The target is a TIGR03668 family PPOX class F420-dependent oxidoreductase from Actinomycetota.

Target sequence: MGQSASVAELPPWARTLLERSRVARLGMVDDEGGPRVLPITYAMADGALVTAVDHKRKQTPPDRLARVRWLRARPRAALTVDRYEEDWTELGWVQAIGRVTILDAADAAGAIAALRSRYPQYRDRAPAGPVLLLEPDRVLWWRA

Starting antibody Fv, numbered sequentially along each chain: VH: EVQLVESGGGLVQPGGSLRLSCAASGYTFSKYRIHWVRQAPGKGLEWVGYNLPSLGVINYNEKFKGRFTISSDKSKNTAYLQMNSLRAEDTAVYYCSRSGTGFYLDYWGQGTLVTVSS VL: DIQMTQSPSSLSASVGDRVTITCRASQAIYNKLAWYQQKPGKAPKLLIYSASNLHTGVPSRFSGSGSGTDFTLTISSLQPEDFATYYCQETFSDPFTFGQGTKVEIK

Predicted starting complex, target first:
């Protein structure tokens, strides 16, 4: 079990897990103070973790999505990636916790570029909705 | 030591344009936000926006978005504020300032005066 | 947008006085508040961040307290160099708004 103030100090195995995972779980607090956990695509960009609001919801303005509202009110989130194997000696996870900034896609070119680099679907159609920029101030990891 | 030096202020007519520069030294430029903050004569402080150069992130006070453009050039360790369609109420001292992820402004430049007058 | 209200707008005090300035946010901002000092013709200077942490080089006579919506800057024994205007700023969410300022004048 390890802990640091940033992703820069991750052990190589934990950095690989964070860099290679295709889906993360993003935890946040809703309007009632309750926990919410959502699956996200994400990318690492210069020590930050970035995600874009799902472009599949083109009819709903992205600013009106509940997760954007929740993060405006309480701009802190946790991101978790994990590895599950039937051989439990191979289990591990990484969690990054920090402040979230919400940005128009046009104002977050580096984040958009990082997402397009990781996901072919974003190369065909760039994310249109807001970018969520998570800057960790606490990172935790564990392996069996 | 961290230093921030603004330049490019001056007298400009209403409807005109002006570009301010903020030359930074003494730290890793791309890793910190550069904020623009203005102060009209005899008035308080107003946040304009910031740029985080490492991620190409720009965050605007909505009041100024469209007329003002924030940018930077990492190769020159310099941030810019392009101001267009200037009005008399834009007359102010413009400061650049630095923050990390806590968004408190730990170092400030000396300011550069912009006067918008016929 | 979060509105920050400082009180008083101005005050007169003597060297050695204990001075208290308050700042109220229009919504809860936890401890995400900074205090700045500004002397005439000069840029602001950071005094306190995260409501109560003294910035490097700031004299220990300055202290900050509060959380949520109500915050206080205290100068325990006013010195001649402390006559200035003081601003609070919320660092919680953009746009990052400042209080209107409190001018501390010599009596």
């Amino acid at each position: 079990m390890g802990q640091s103030a940033s992703v820069a100090e991750l052990p190589p195995w934990a950095r690989t897990l964070l860099e290679r995972s295709r889906v993360a779980r993003l935890g946040m607090v809703d309007d009632e103070g309750g926990p919410r956990v959502l699956p996200i695509t994400y990318a690492m960009a210069d020590g930050a973790l970035v995600t874009a609001v799902d472009h599949k919801r083109k009819q709903t303005p992205p600013d009106r999505l509940a997760r954007v509202r929740w993060l405006r009110a309480r701009p802190r989130a946790a991101l978790t990636v994990d590895r599950y194997e039937e051989d439990w000696t191979e289990l591990g996870w990484v969690q990054a916790i920090g402040r979230v900034t919400i940005l128009d896609a046009a104002d977050a070119a580096g984040a958009i570029a990082a997402l397009r680099s990781r996901y072919p679907q974003y190369r065909d159609r760039a994310p249109a909705g807001p970018v969520l920029l998570l800057e960790p101030d606490r990172v935790l990891w564990w392996r069996a | 030591e961290v230093q921030l030096v603004e330049s490019g202020g001056g007298l400009v007519q209403p409807g005109g344009s002006l570009r301010l520069s903020c030359a930074a030294s003494g730290y890793t430029f791309s890793k910190y936000r550069i904020h623009w903050v203005r102060q009209a004569p005899g008035k308080g402080l107003e946040w304009v926006g910031y740029n985080l150069p490492s991620l190409g992130v720009i965050n605007y006070n909505e009041k100024f978005k469209g007329r003002f453009t924030i940018s930077s050039d990492k190769s020159k360790n310099t941030a810019y504020l392009q101001m267009n369609s200037l009005r008399a109420e834009d007359t102010a001292v413009y400061y650049c300032s630095r923050s990390g992820t806590g968004f408190y402004l730990d170092y400030w430049g000396q300011g550069t005066l912009v006067t918008v007058s016929s | 947008d979060i509105q920050m209200t400082q009180s008083p707008s101005s005050l007169s005090a003597s060297v050695g006085d204990r001075v208290t300035i308050t700042c109220r946010a229009s919504q809860a901002i936890y401890n995400k508040l900074a205090w700045y000092q500004q002397k005439p013709g000069k840029a602001p200077k950071l005094l306190i961040y995260s409501a109560s942490n003294l910035h490097t080089g700031v004299p220990s006579r300055f202290s900050g307290s509060g959380s949520g919506t109500d915050f206080t800057l205290t100068i325990s024994s006013l010195q001649p160099e402390d006559f200035a205007t003081y601003y609070c700023q919320e660092t919680f969410s953009d746009p990052f708004t400042f209080g209107q300022g409190t001018k501390v004048e010599i009596k």

The structures and binding effects described here, however plausible, are computed predictions rather than measurements.

The first variant changes Y to R at heavy position 50 and K to I at light position 32. The tyrosine only grazes target T101, and the lysine has no steady partner. Compared with the starting design, which stays the parent, the pair is predicted to be deleterious. Heavy R50 forms a salt bridge with target E135 but sits near target R99, while light I32 rests against target D137. The pose shifts, breaking backbone hydrogen bonds to target A109 and G110. Repulsion between the arginines may contribute.

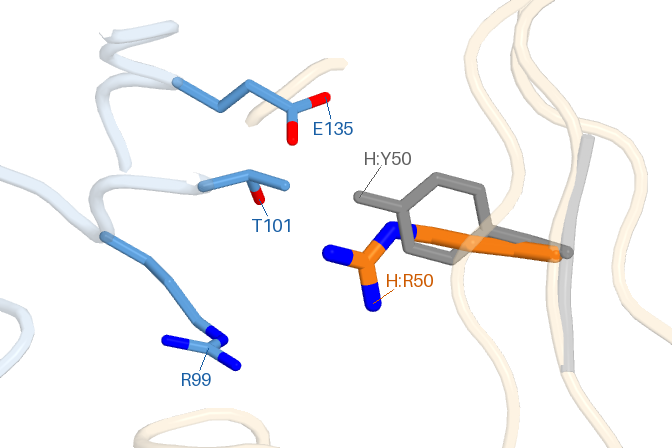
Y to R at heavy position 50 near target R99, T101 and E135, with the old binder laid onto the new pose (old side chain gray, new orange, target blue). Only one of the repeated predictions is pictured each time, with dashes for its possible hydrogen bonds; the discussion ignores those that don't recur across predictions.

Next come G to E at heavy position 56, which shares a backbone hydrogen bond with target A109, and F to Y at heavy position 103, which lies against target R99. The variant is predicted to stabilize the complex and becomes the parent. Both contacts survive. Heavy E56 adds packing against A109, and heavy Y103 touches and hydrogen-bonds to target E135, presumably through its hydroxyl. Either addition could explain the gain.

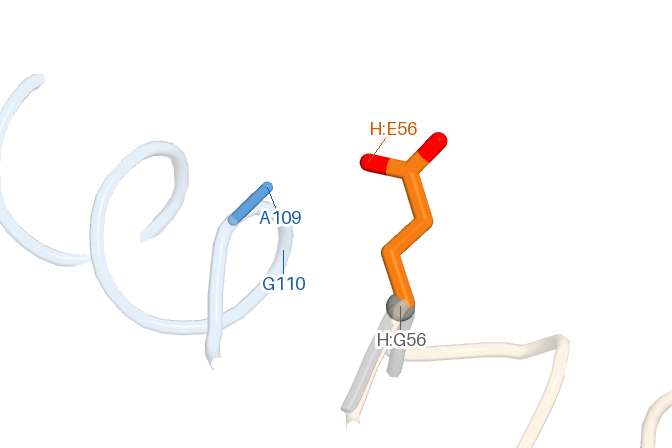
G to E at heavy position 56, beside target A109 and G110.

Heavy L55 nestles against target A45 and D46 and bonds to the backbone of target G110, while heavy N59 touches target L103. Changing L to Y at position 55 and N to F at position 59 is computed to be strongly unfavorable. No reliable pose emerges, so crowding by the two aromatic rings is only a guess.

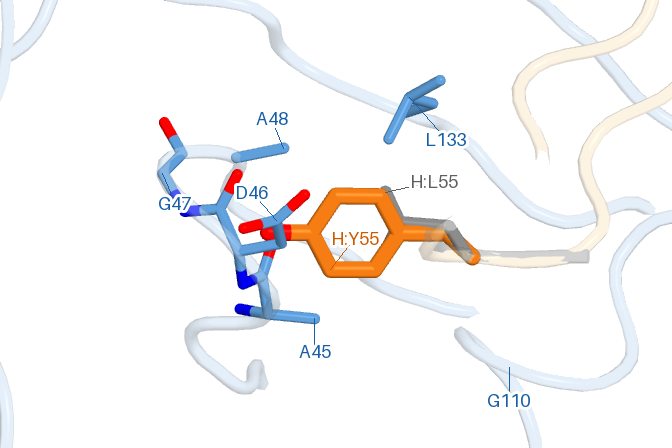
L to Y at heavy position 55, laid onto the parent's pose near target A45, D46 and G110.

The same sites receive L to M at heavy position 55 and N to R at heavy position 59, joined by F to Y at light position 92, which contacts target P75 and R99. This combination is predicted to destabilize the complex greatly. The antibody cannot be placed with confidence, and the three effects cannot be separated.

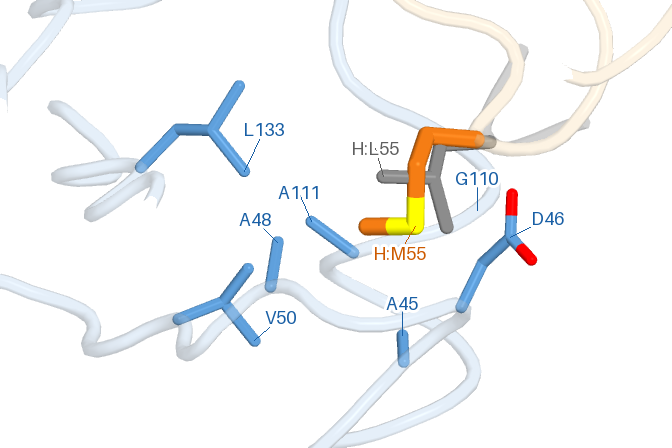
L to M at heavy position 55, among target A45, D46, A48 and L133.

Another variant makes V to G at heavy position 57 and N to D at heavy position 59. Both old residues touch target L103, and the valine also meets target A108. The pair is predicted to be highly deleterious, with no dependable pose. Glycine may give up nonpolar packing, and aspartate may be unwelcome on a surface bearing target D104 and D107.

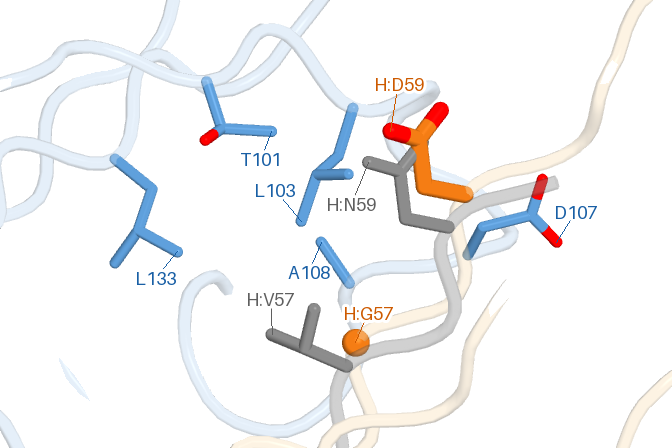
V to G at heavy position 57 and N to D at heavy position 59, near target L103, D107 and A108.

Three edits in CDR-H2, the heavy chain's second binding loop, follow: L to N at position 55, I to M at position 58 and N to Y at position 59. Heavy I58 bonds backbone to backbone with target D107, between the contacts of heavy L55 and N59. The set is computed to be very unfavorable and leaves the pose uncertain. Losing leucine's fit against target A45 is one possible cause.

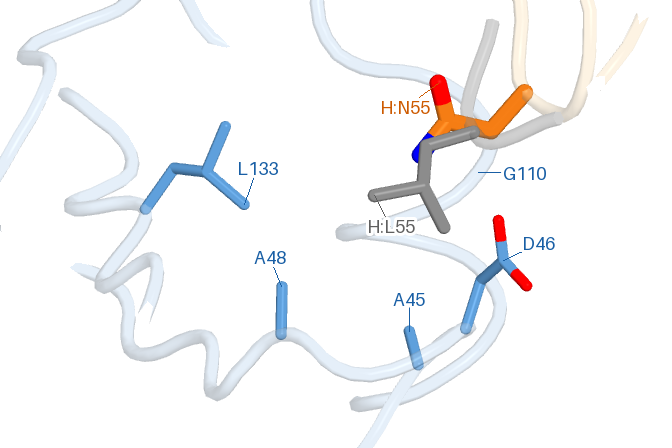
L to N at heavy position 55, laid onto the parent's pose near target A45, D46 and G110.

The next variant combines E to W at heavy position 56, Y to K at heavy position 103 and D to E at light position 94. In the parent, these residues respectively touch target A109, contact target R99 and E135, and form a salt bridge with R99. The edits are predicted to destabilize the complex severely. There is no trustworthy pose, but a lysine near R99 could replace aromatic packing with repulsion.

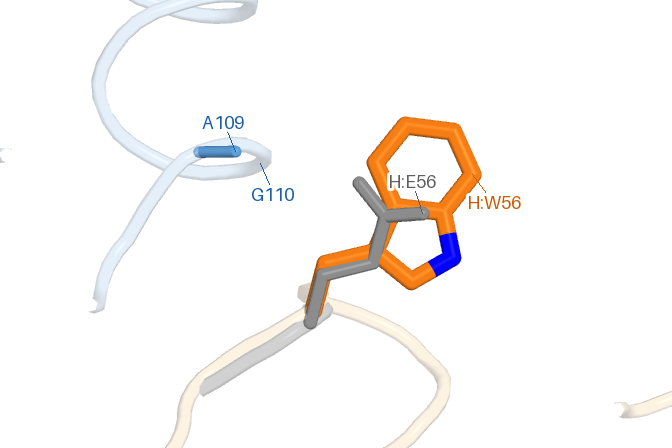
E to W at heavy position 56, beside target A109 and G110.

Heavy R33 forms a salt bridge with target E135, and heavy V57 lies against target L103 and A108. Changing R to K at position 33 and V to H at position 57 is predicted to be about neutral, so the parent stays. Lysine preserves the bridge. Histidine keeps the packing and adds a hydrogen bond to the backbone of target A111, but heavy E56 loses hold of target A109. Gains and losses seem to cancel.

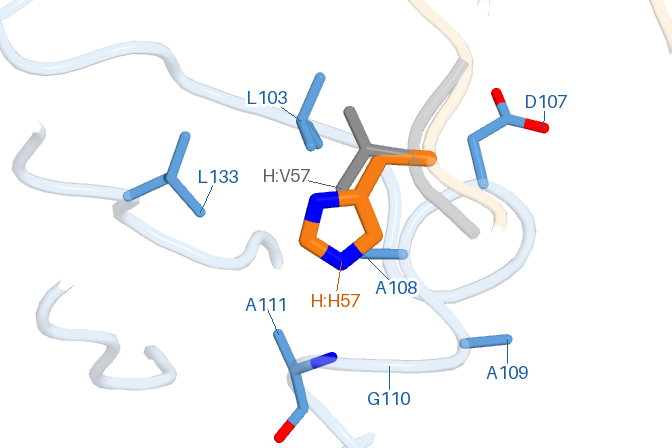
V to H at heavy position 57, near target L103, A108 and A111.

L to Y at heavy position 55 returns, now with F to M at light position 92. The leucine lies against target A45 and D46, the phenylalanine against target P75. The result is computed to be strongly unfavorable, without a credible pose. Both variants with heavy Y55 fare alike, which casts suspicion on that ring without isolating it.

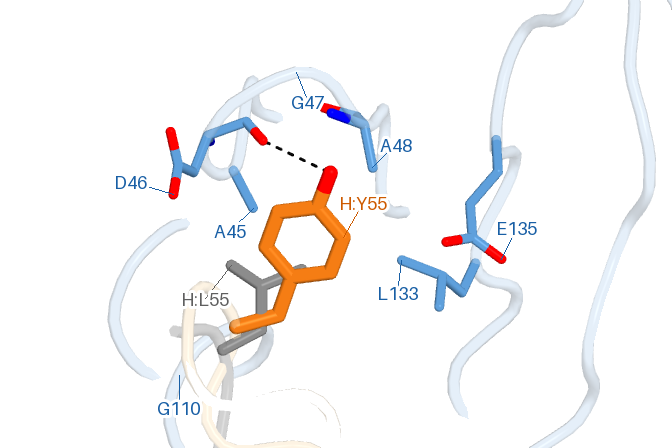
L to Y at heavy position 55, among target A45, D46, G110 and E135.

In the light chain, one variant makes T to V at position 91, F to Y at position 92 and S to A at position 93. Light F92 touches target P75 and makes a backbone hydrogen bond to target R99, which its two neighbors merely brush. The trio is predicted to be beneficial and is carried forward. Light Y92 keeps both contacts, the neighbors remain marginal, and heavy Y103 loses its packing against target E135. These contacts do not explain the gain.

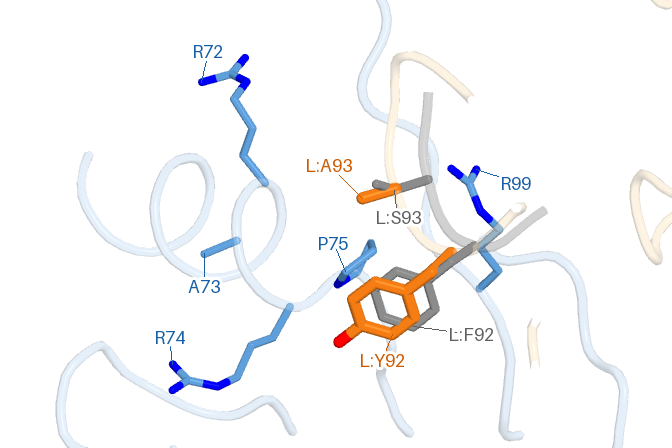
F to Y at light position 92 and S to A at light position 93, near target R72, P75 and R99.

The new parent receives L to T at heavy position 55, T to P at heavy position 101 and Y to H at heavy position 103. The leucine meets target A45 and D46, the threonine skims target E135, and the tyrosine contacts target R99 and E135. The variant is predicted to destabilize the complex. Heavy T55 no longer packs against D46, nor heavy H103 against R99, though both keep their hydrogen bonds, and proline adds no contact. The smaller side chains probably cover the surface less well.

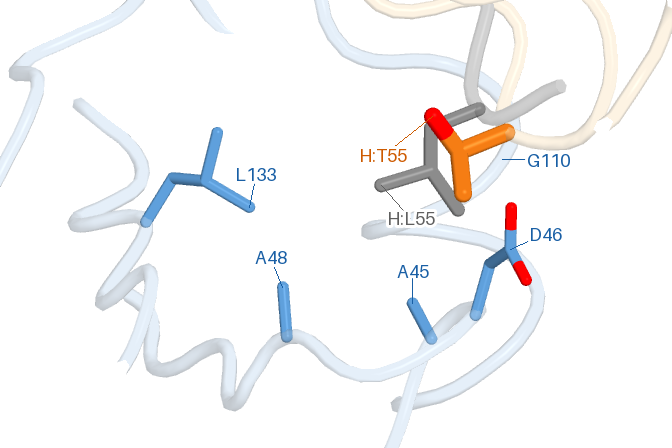
L to T at heavy position 55, near target A45, D46 and G110.

Heavy S54 hydrogen-bonds to target D46, and heavy N59 touches target L103. Changing S to A at position 54 and N to Y at position 59 is computed to be unfavorable. Tyrosine reaches both target T101 and L103, but alanine has no hydroxyl to offer D46. The extra packing may not repay the lost bond, or tyrosine may itself fit poorly.

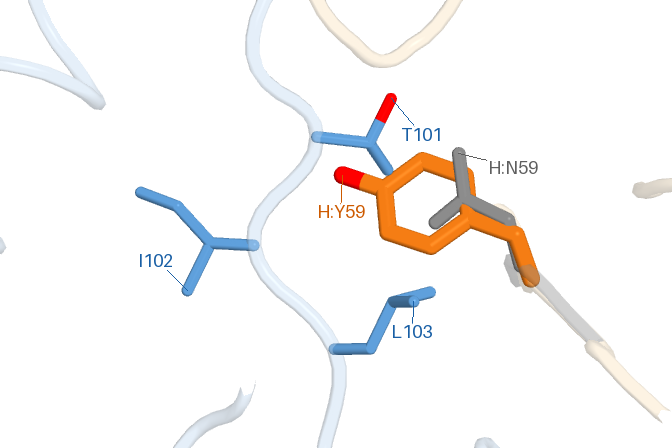
N to Y at heavy position 59, beside target T101, I102 and L103.

Next are R to G at heavy position 33, the salt-bridge partner of target E135, and L to R at heavy position 55, beside target A45, D46 and G110. Together they are predicted to be highly deleterious. Glycine makes no steady contact. Heavy R55 takes over the bridge and bonds to the backbones of A45 and D46, but the G110 bond disappears. A relocated charge apparently cannot replace the original arrangement.

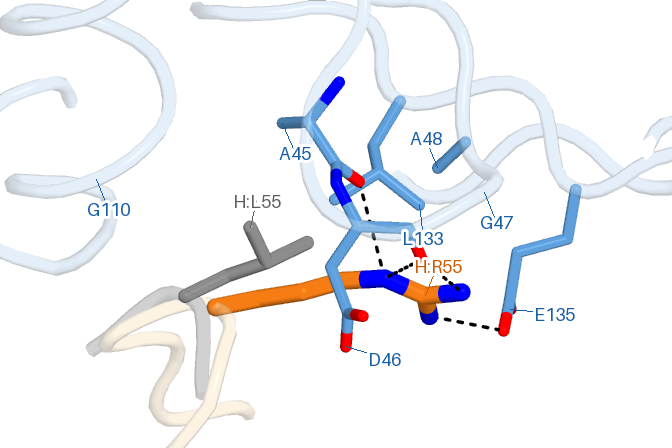
L to R at heavy position 55, among target A45, D46, A48 and E135.

I to G at heavy position 58 is paired with a reversion, V to T at light position 91. The isoleucine's backbone bonds to target D107, and the valine grazes target R99. This variant is predicted to destabilize the complex greatly. Both contacts persist, and only the packing of heavy E56 against target A109 is lost, which hardly explains so large an effect. Glycine may make the loop too flexible.

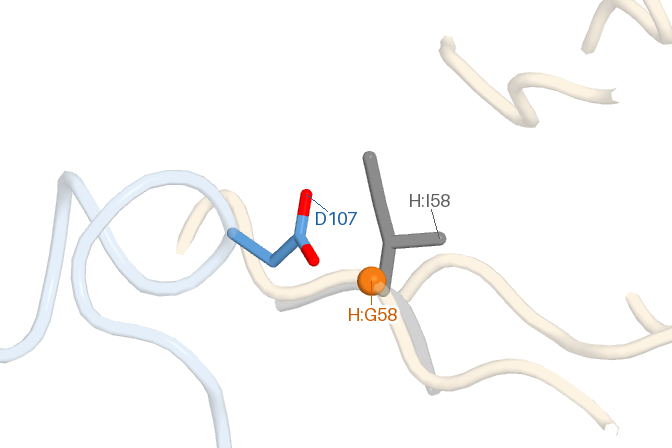
I to G at heavy position 58, beside target D107.

Another pair changes S to H at heavy position 54, which bonds to target D46, and E to F at heavy position 56, which contacts target A109. It is computed to be unfavorable. Both new residues keep those contacts, but heavy V57 parts from target A108. The bulkier rings may disturb how the loop sits.

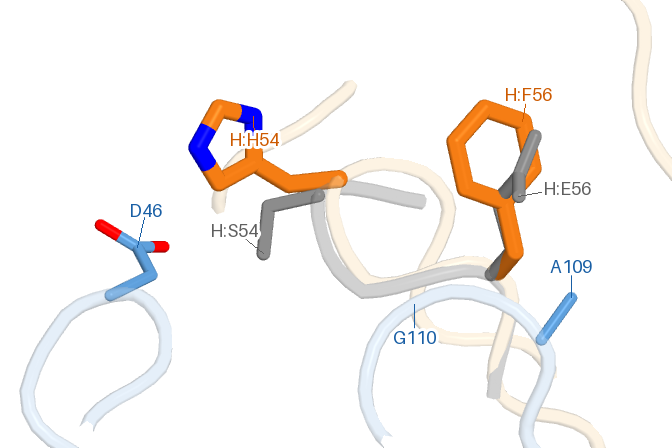
E to F at heavy position 56 and S to H at heavy position 54, near target D46, A109 and G110.

Heavy K31 forms a salt bridge with target D46, while heavy Y50 only skims target T101. Changing K to R at position 31 and Y to I at position 50 is predicted to be deleterious. Neither new residue holds a steady contact. The heavy E56 bond to target A109 and the light D94 bridge to target R99 also vanish. Keeping a charge, it seems, does not guarantee keeping its partner.

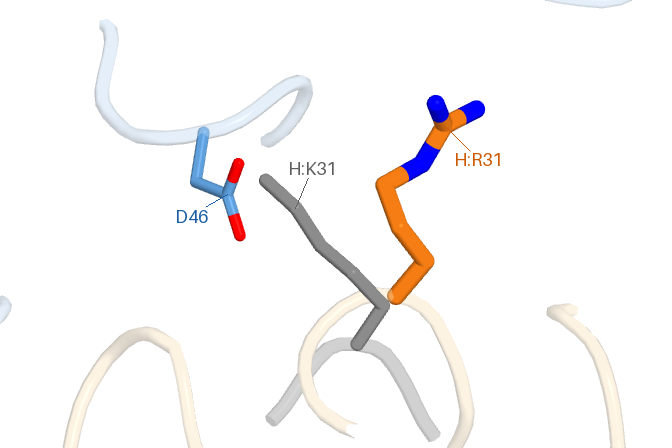
K to R at heavy position 31, near target D46.

T to K at heavy position 101 comes with F to L at light position 96. The threonine scarcely reaches target E135, and the phenylalanine rests against target R99. The variant is computed to be favorable, and both edits are kept. Heavy K101 lies along E135 and hydrogen-bonds to the backbone of target P136. Light L96 only brushes R99, and heavy Y103 loses its bond to E135. Lysine's reach toward this acidic strand is a likely benefit, although neither edit is tested alone.

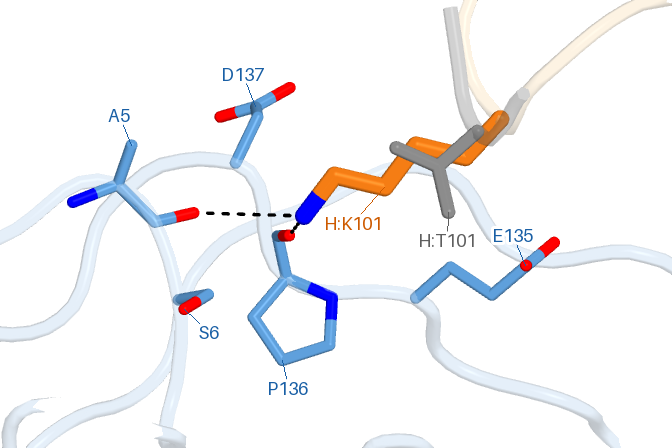
T to K at heavy position 101, near target E135, P136 and D137.

That variant is the best overall, and its accumulated edits are predicted to stabilize the complex greatly relative to the start. It carries heavy E56, K101 and Y103, and light V91, Y92, A93 and L96.

Final design: VH: EVQLVESGGGLVQPGGSLRLSCAASGYTFSKYRIHWVRQAPGKGLEWVGYNLPSLEVINYNEKFKGRFTISSDKSKNTAYLQMNSLRAEDTAVYYCSRSGKGYYLDYWGQGTLVTVSS VL: DIQMTQSPSSLSASVGDRVTITCRASQAIYNKLAWYQQKPGKAPKLLIYSASNLHTGVPSRFSGSGSGTDFTLTISSLQPEDFATYYCQEVYADPLTFGQGTKVEIK

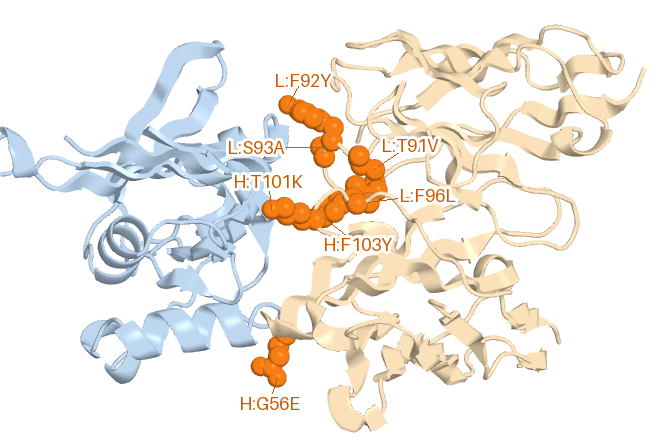
The whole final complex, with the target pale blue, the binder pale orange and side chains that differ from the start as orange spheres.

Against this target, the predictions favor a closely seated CDR-H2, with backbone bonds from heavy positions 55, 56 and 58 to target G110, A109 and D107. In that loop they prefer a small hydrogen-bond donor at 54, leucine at 55, glutamate at 56, valine or possibly histidine at 57, isoleucine at 58 and asparagine at 59.

Around it, they favor positive side chains facing the target's acids: heavy K31 at D46, heavy R33 (or lysine) and K101 at E135, and heavy K65 at D104 and D107. Target R99 is well served by an aromatic ring at heavy position 103 and an acid at light position 94, and target P75 by an aromatic ring at light position 92.

The predictions argue against replacing heavy L55 or N59, placing large rings at heavy positions 54 to 56, introducing glycine at heavy positions 33, 57 or 58, and bringing positive charge close to target R99. Because every variant combines edits, each of these single-position preferences remains an inference.